Designing a minibinder against a DUF1499 domain-containing protein

The target was a DUF1499 domain-containing protein.

Target sequence: MAYLREEKENLEVSYPIKILWDKIPKALEKLKWTTEEKEEAKFHLTVKTKGAFLSYSSTMMIDLIVVDKNTTKMSIAAETPVTTITSIADYGRTRERIDMFVTTLAKLMETPKKNASQNQST

Starting binder sequence: EDELILRVRKDGLTLSQKGPGYFTLKEVFKLMEYVFPPKSPEYKKVKELSKKYEDEAQKKLGLDELKDIVKELNEEFKDTPGFDISVEKVDN

Folding the sequences together gives this model.
């Protein structure tokens, strides 16, 4: 028997939507997570996290919405398929993956840089 | 009934969450953790506080309790440049 473990996070971030959007791929690269779908016009990403033996990867959906010119709402939804057996072993892992993403992204944003960050080796 | 907004600031970054008139300690500490690098002294201090208060982590804290808590947290992290945490009622 299989089902989905789900976790969500909603944050307002003090950056314009385009700046935040351009930083997200850099955060994903640091985590070595794969972009499965990217909709530039809607600021929507579907991401696959790393899995391991007996630990399914998570599918993470990230959506950005303008709040104002300097503030963006970031909505994150992550889900992990689990079986009855793996649900015990995976306890808390879906939430942990959201936390890893947010912390990684925040580290990239704490020293505000304009588009000059695109000059970094990626 | 009145929504609250919790804000954490670090060096030009503000992260905010809206809550339904309360936040838990777990939510407060999680928002703080987001702005500190995992190997930093500040991250370790938040983790220590989280463990110290883990029995109270899910308690729902209203605005008055949160104002006292954020005041104490700002004092605890007073030596951390560019950091502050605040809570206020959302104006509807």
């Amino acid at each position: 028997m299989a089902y989905l473990r789900e976790e969500k996070e909603n944050l307002e971030v003090s950056y314009p939507i385009k700046i935040l959007w351009d930083k997200i791929p850099k955060a994903l690269e640091k985590l070595k997570w794969t972009t499965e779908e990217k909709e530039e016009a809607k600021f929507h990403l579907t991401v696959k996290t790393k899995g391991a033996f007996l630990s399914y990867s998570s599918t993470m959906m990230i959506d950005l919405i303008v709040v104002d010119k300097n503030t963006t709402k970031m909505s994150i939804a992550a889900e992990t398929p689990v079986t009855t057996i793996t649900s015990i072993a995976d306890y808390g892992r879906t939430r942990e993956r959201i936390d890893m993403f947010v912390t990684t992204l925040a580290k990239l944003m704490e020293t505000p840089k304009k588009n000059a960050s695109q000059n970094q080796s990626t | 009934e009145d929504e609250l907004i919790l804000r954490v600031r670090k060096d030009g970054l503000t992260l905010s969450q809206k809550g339904p008139g309360y936040f838990t300690l777990k939510e407060v500490f999680k928002l703080m953790e987001y702005v500190f690098p995992p190997k930093s002294p500040e991250y370790k201090k938040v983790k220590e506080l989280s463990k110290k208060y883990e029995d109270e982590a899910q308690k729902k804290l209203g605005l008055d309790e949160l104002k006292d808590i954020v005041k104490e947290l700002n004092e605890e992290f007073k030596d951390t440049p560019g950091f502050d945490i605040s809570v206020e009622k959302v104006d509807n």

All structures and effects described here came from computational prediction, not measurement, and real binding may differ.

The edit P37D increased predicted affinity. Pro37, in a binder loop, had made no consistent contact, whereas Asp37 formed a salt bridge with the target's Lys107. That new charge pair probably explained the gain, and the variant became the working design.

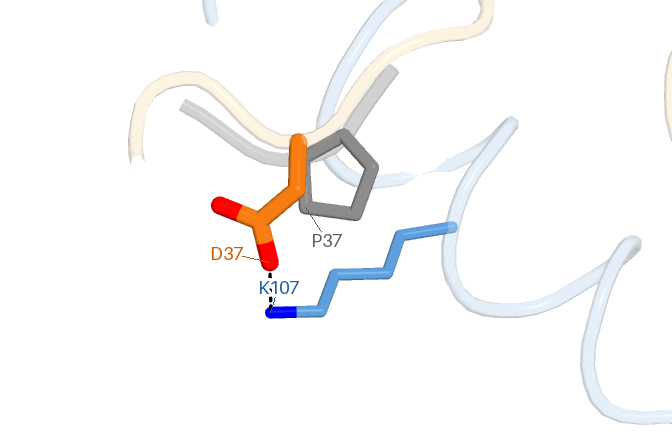
P37D near target Lys107, with the old side chain gray, the new one orange and target residues blue, as in all close-ups. In every panel, a dashed line is a polar contact in that particular model; the description keeps to bonds found in a majority of the models.

With T14Y, predicted affinity decreased sharply. Thr14, on the binder's second strand, had hydrogen-bonded to the target's Ser14, including backbone to backbone, but the variant could not be placed reliably. A bulky ring may have disturbed this strand pairing.

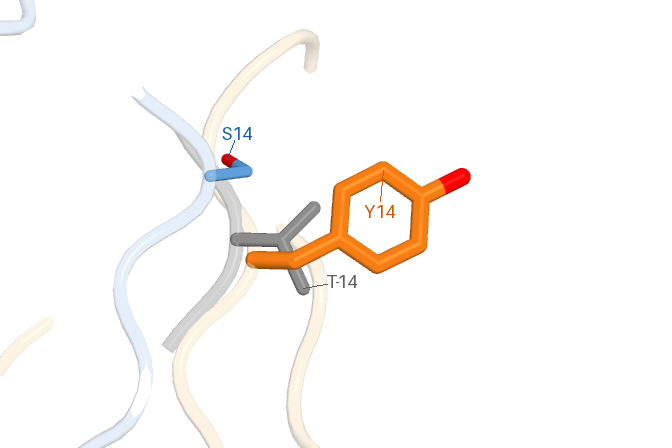
T14Y beside target Ser14.

L13A came out far behind in the prediction. Leu13, on the same binder strand, had rested against the target's Tyr15, Ala106 and Glu110. With alanine no convincing complex emerged, presumably because a methyl group could not fill that space.

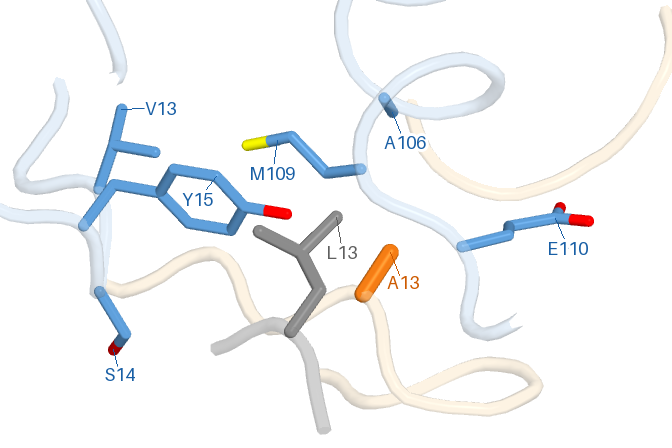
L13A among target Tyr15, Ala106 and Glu110.

D11N was predicted to boost binding greatly and was carried forward. In this binder loop, Asp11 had lacked a stable partner. Asn11 hydrogen-bonded to the target's Glu110 and paired its backbone with that of Thr111. The binder's Lys10 also gained a salt bridge to Glu110, and its Gln17 a hydrogen bond to the backbone of target Asn10. Exchanging a negative charge for a hydrogen-bond donor likely let the loop approach the glutamate.

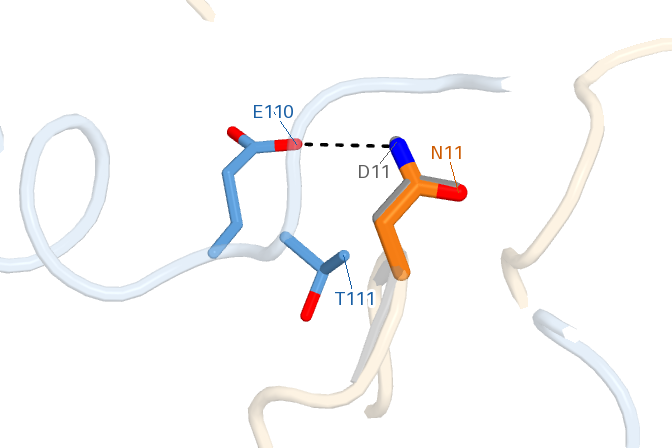
D11N with target Glu110 and Thr111, the old binder overlaid on the new pose.

The modelled interface deteriorated badly with N11L. Leucine is about the size of asparagine but cannot donate a side-chain hydrogen bond to the target's Glu110, which may be why no dependable binding mode was found.

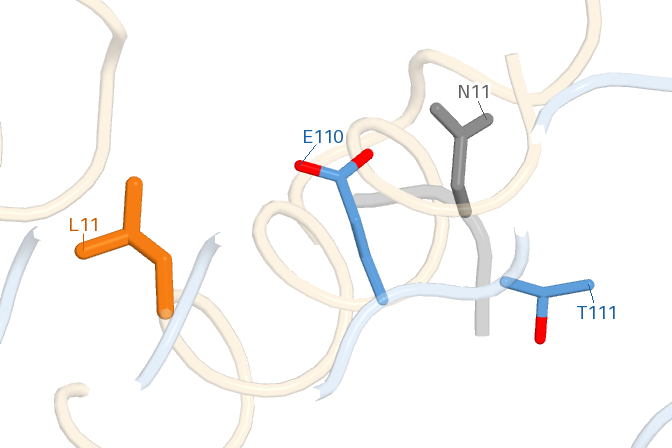
N11L overlaid on the earlier pose, with target Glu110 and Thr111.

N11F+Y34E was predicted to be severely damaging, leaving the binder's placement uncertain. It removed both the Asn11 amide and Tyr34, a residue of the binder's first helix that had hydrogen-bonded to the target's Glu9 and Asp99 and lain against Leu11 and Val102. Glutamate there might also repel those acids, but the two edits could not be separated.

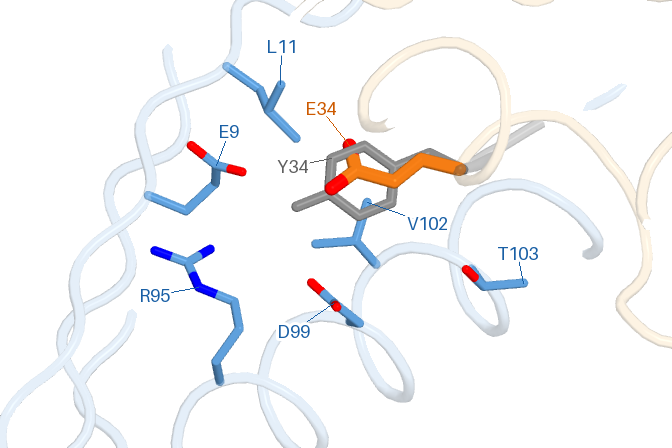
Y34E overlaid on the earlier pose, with target Glu9, Leu11, Asp99 and Val102.

S16A+Y43R came out ahead in the prediction, and both edits joined the working design. On the binder's second strand, Ala16 kept serine's backbone pairing with the target's Glu12. On its second helix, where Tyr43 had no lasting contact, Arg43 formed a salt bridge with target Asp99 and a hydrogen bond with Thr103.

Nearby contacts rearranged. The binder's Lys30 switched its salt bridge from target Asp99 to Glu9, while binder Tyr34 lost its hydrogen bond to Asp99 and binder Glu33 came near that like charge. The binder's Asn11 also settled against target Lys113. Arginine offered the more visible explanation for the gain, though neither edit was tested alone.

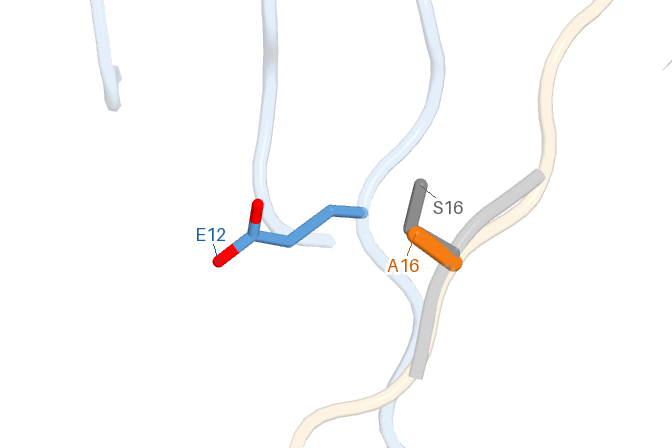
S16A opposite target Glu12.

Predicted affinity decreased with K10R+L15I. Arg10, on the binder's first strand, still touched the target's Glu110 but lacked lysine's salt bridge. On the second strand, Ile15 leaned on target Leu11, where leucine had met Val13. The binder's Gln17 also lost its hydrogen bonds to target Glu9 and Asn10. Either conservative swap may have shifted the fit.

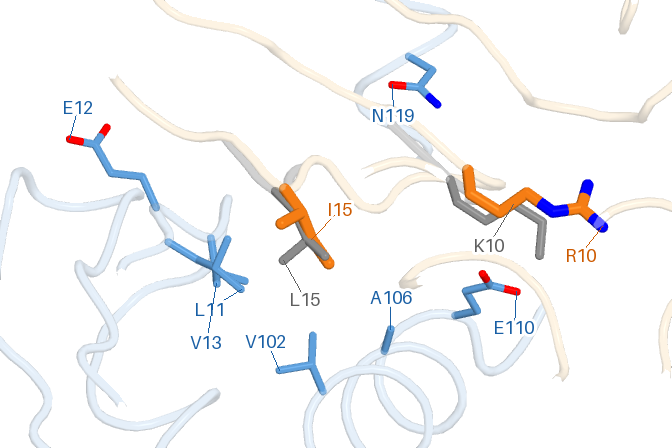
K10R+L15I with target Leu11, Val13 and Glu110.

Q17L+Y34S was predicted to diminish binding drastically, and no reliable arrangement was obtained. The binder's Gln17 had hydrogen-bonded to the target's Glu9 and Asn10, which leucine's side chain cannot do, and serine was much too short to cover the patch under binder Tyr34. Either loss could have been responsible.

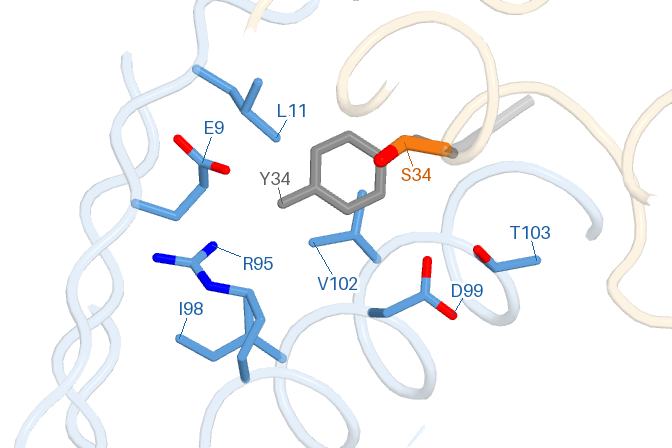
Y34S overlaid on the earlier pose, with target Glu9, Leu11, Arg95 and Val102.

L13Y+V35D fell far behind in the prediction and gave no trustworthy complex. Tyrosine may have crowded the site of binder Leu13. Val35, on the binder's first helix, had only grazed the target's Glu110, but aspartate would bring a like charge near it. The pair did not reveal which mattered more.

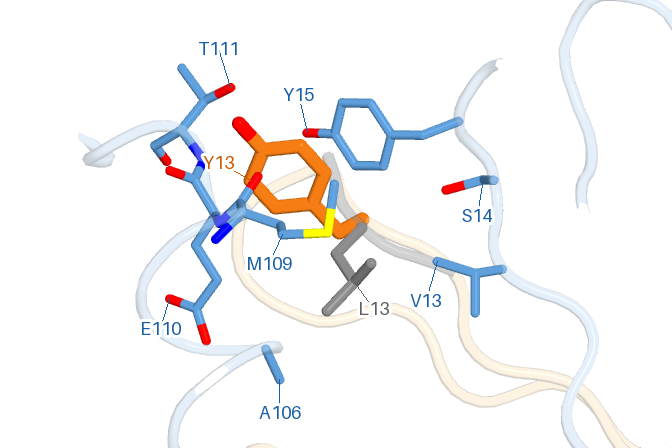
L13Y overlaid on the earlier pose, with target Tyr15, Ala106 and Glu110.

Y34K on its own caused a large decrease in predicted affinity, with no well-defined docking. In the working design, Tyr34 hydrogen-bonded to the target's Glu9, Arg95 and Thr103, the last through backbone, and covered Leu11 and Val102. Lysine might seem suited to the neighboring acids, but it apparently could not replace a broad ring with a polar tip.

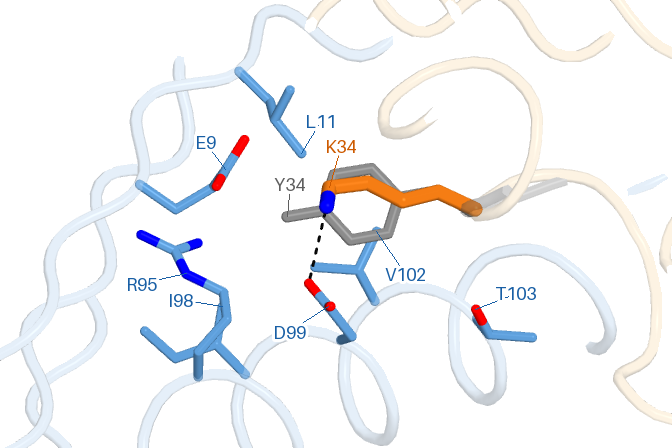
Y34K among target Glu9, Leu11, Arg95, Asp99 and Val102.

I5T was predicted to be highly damaging. Ile5, on the binder's first strand, had merely brushed the target's Glu12, so the contacts did not explain why the variant lacked a credible pose. Isoleucine may have supported the binder's own fold.

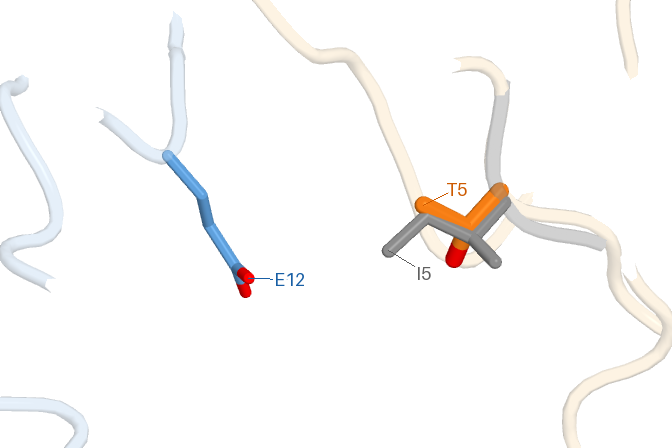
I5T overlaid on the earlier pose, near target Glu12.

With L31A+V35L, both on the binder's first helix, the modelled interface deteriorated. Ala31 gave up leucine's faint contact with the target's Leu11, and Leu35 only skimmed Ala106 and Glu110. The binder also lost its Asn11 contact with target Lys113 and its Gln17 bond to target Asn10, suggesting that altered helix packing had effects further away.

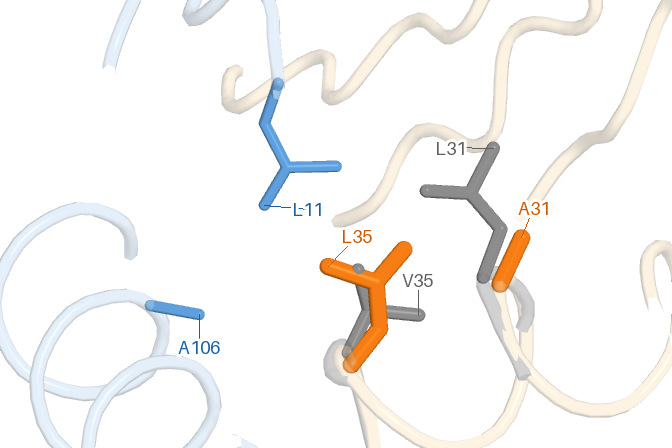
L31A+V35L with target Leu11 and Ala106.

L31D decreased predicted affinity steeply and left the binding mode unresolved. The light contact between binder Leu31 and target Leu11 hardly accounted for this. A charge in these greasy surroundings may have destabilized the binder or its approach to the target.

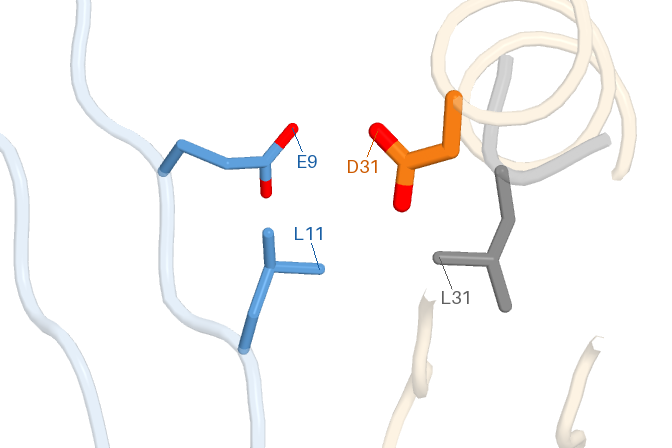
L31D overlaid on the earlier pose, with target Glu9 and Leu11.

L13N was predicted to diminish binding severely, and the complex could not be modelled with confidence. Asparagine roughly preserved the size of the binder's leucine, so its polarity was the likelier problem against the target's Tyr15 and Ala106.

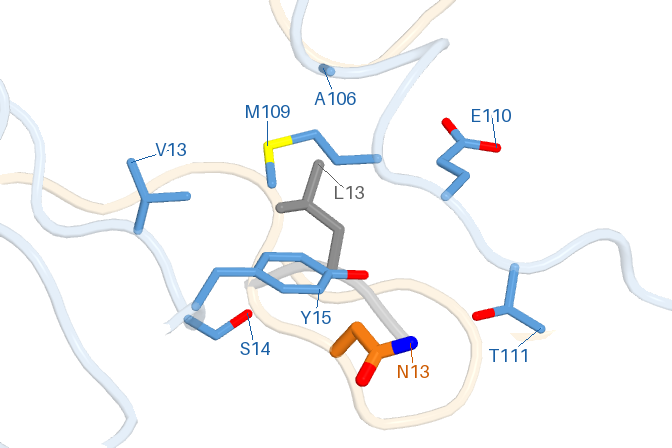
L13N overlaid on the earlier pose, with target Tyr15, Ala106 and Glu110.

L13Y alone also came out far behind in the prediction. Tyr13 kept leucine's target partners and added Val13 and Met109, while the binder's Asn11 lost touch with target Lys113. Touching more residues evidently did not mean a better fit, perhaps because the ring strained the site. This edit could thus have sufficed to spoil L13Y+V35D.

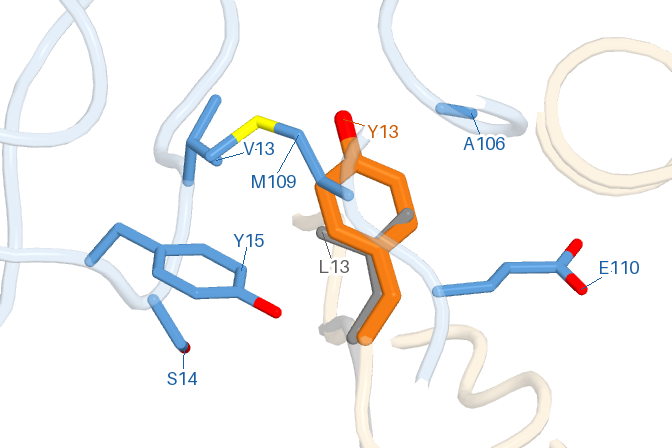
L13Y among target Val13, Tyr15, Ala106, Met109 and Glu110.

N11L, now tried with Ala16 and Arg43 present, again decreased predicted affinity sharply. The binder's Asn11 had engaged the target's Glu110, Thr111 and Lys113, and with leucine no secure placement was found. The contacts gained elsewhere apparently could not compensate for the missing amide.

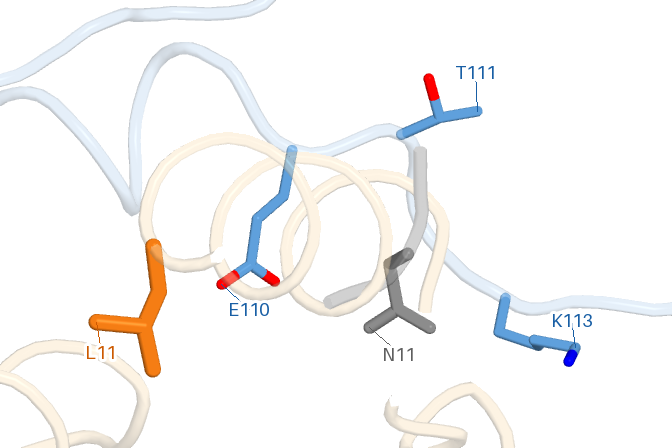
N11L overlaid on the earlier pose, with target Glu110, Thr111 and Lys113.

Under T14I+R43Y the modelled interface deteriorated greatly, yielding no clear pose. The reversion removed the links from binder Arg43 to the target's Asp99 and Thr103, and isoleucine replaced the threonine paired with target Ser14. Earlier designs had docked with Tyr43, which cast suspicion on T14I without isolating it.

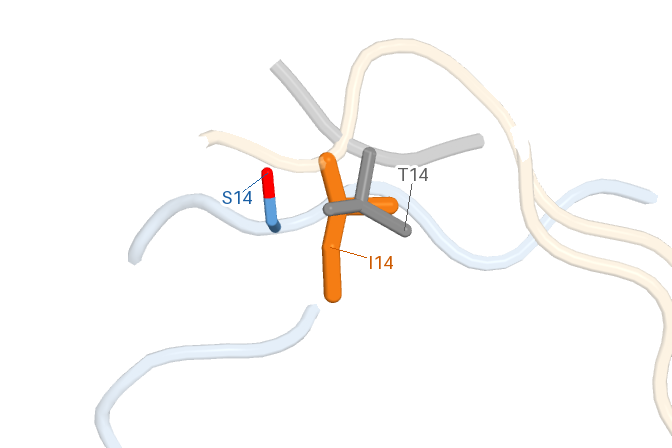
T14I overlaid on the earlier pose, beside target Ser14.

K10D was predicted to be very damaging. The salt bridge from binder Lys10 to the target's Glu110 gave way to two neighboring negative charges, and the binder's Asn11 lost its hydrogen bonds to Glu110 and Thr111 and its contact with Lys113. Repulsion probably displaced the loop, outweighing a restored bond from binder Tyr34 to target Asp99.

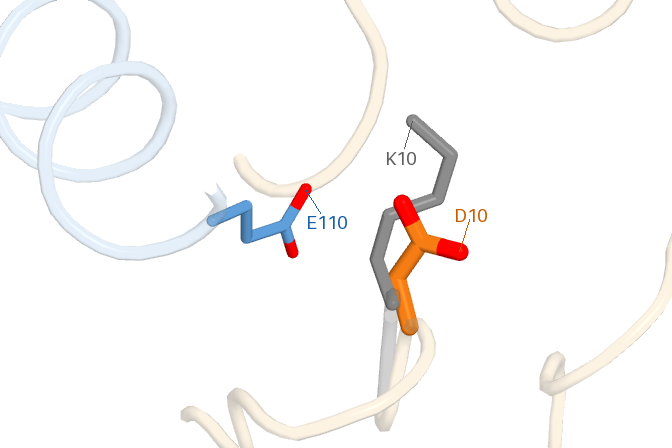
K10D facing target Glu110.

The best design overall carried D11N+S16A+P37D+Y43R. Its interface was modelled with confidence, and it came out far ahead of the starting binder in the prediction.

Final binder sequence: EDELILRVRKNGLTLAQKGPGYFTLKEVFKLMEYVFDPKSPERKKVKELSKKYEDEAQKKLGLDELKDIVKELNEEFKDTPGFDISVEKVDN

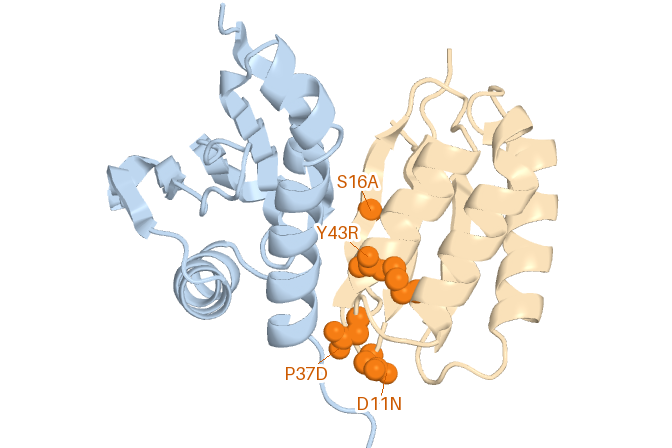
The final complex, with the target pale blue, the binder pale orange and side chains that differ from the start as orange spheres.

Against this target, the predictions favored a binder strand paired with the target's Glu12 and Ser14, with threonine at binder position 14 and room for alanine at 16. Two binder side chains appeared to anchor the interface: Leu13, medium-sized and nonpolar, against target Tyr15 and Ala106, and Tyr34, an aromatic ring with a polar tip, over target Leu11 and Val102.

Around them, the predictions favored complementary polar groups. The binder's Lys10 and Asn11 met target Glu110, its Asp37 met Lys107, its Arg43 met Asp99, and its Gln17 met Glu9, although the last two were never changed alone. The predictions disfavored acids near the target's Glu110 and, on the binder, a greasy residue at 11, a smaller, larger or polar one at 13, a bulky ring at 14 and loss of the ring at 34. They also favored keeping binder Ile5 and Leu31 hydrophobic, even though both made little contact with the target.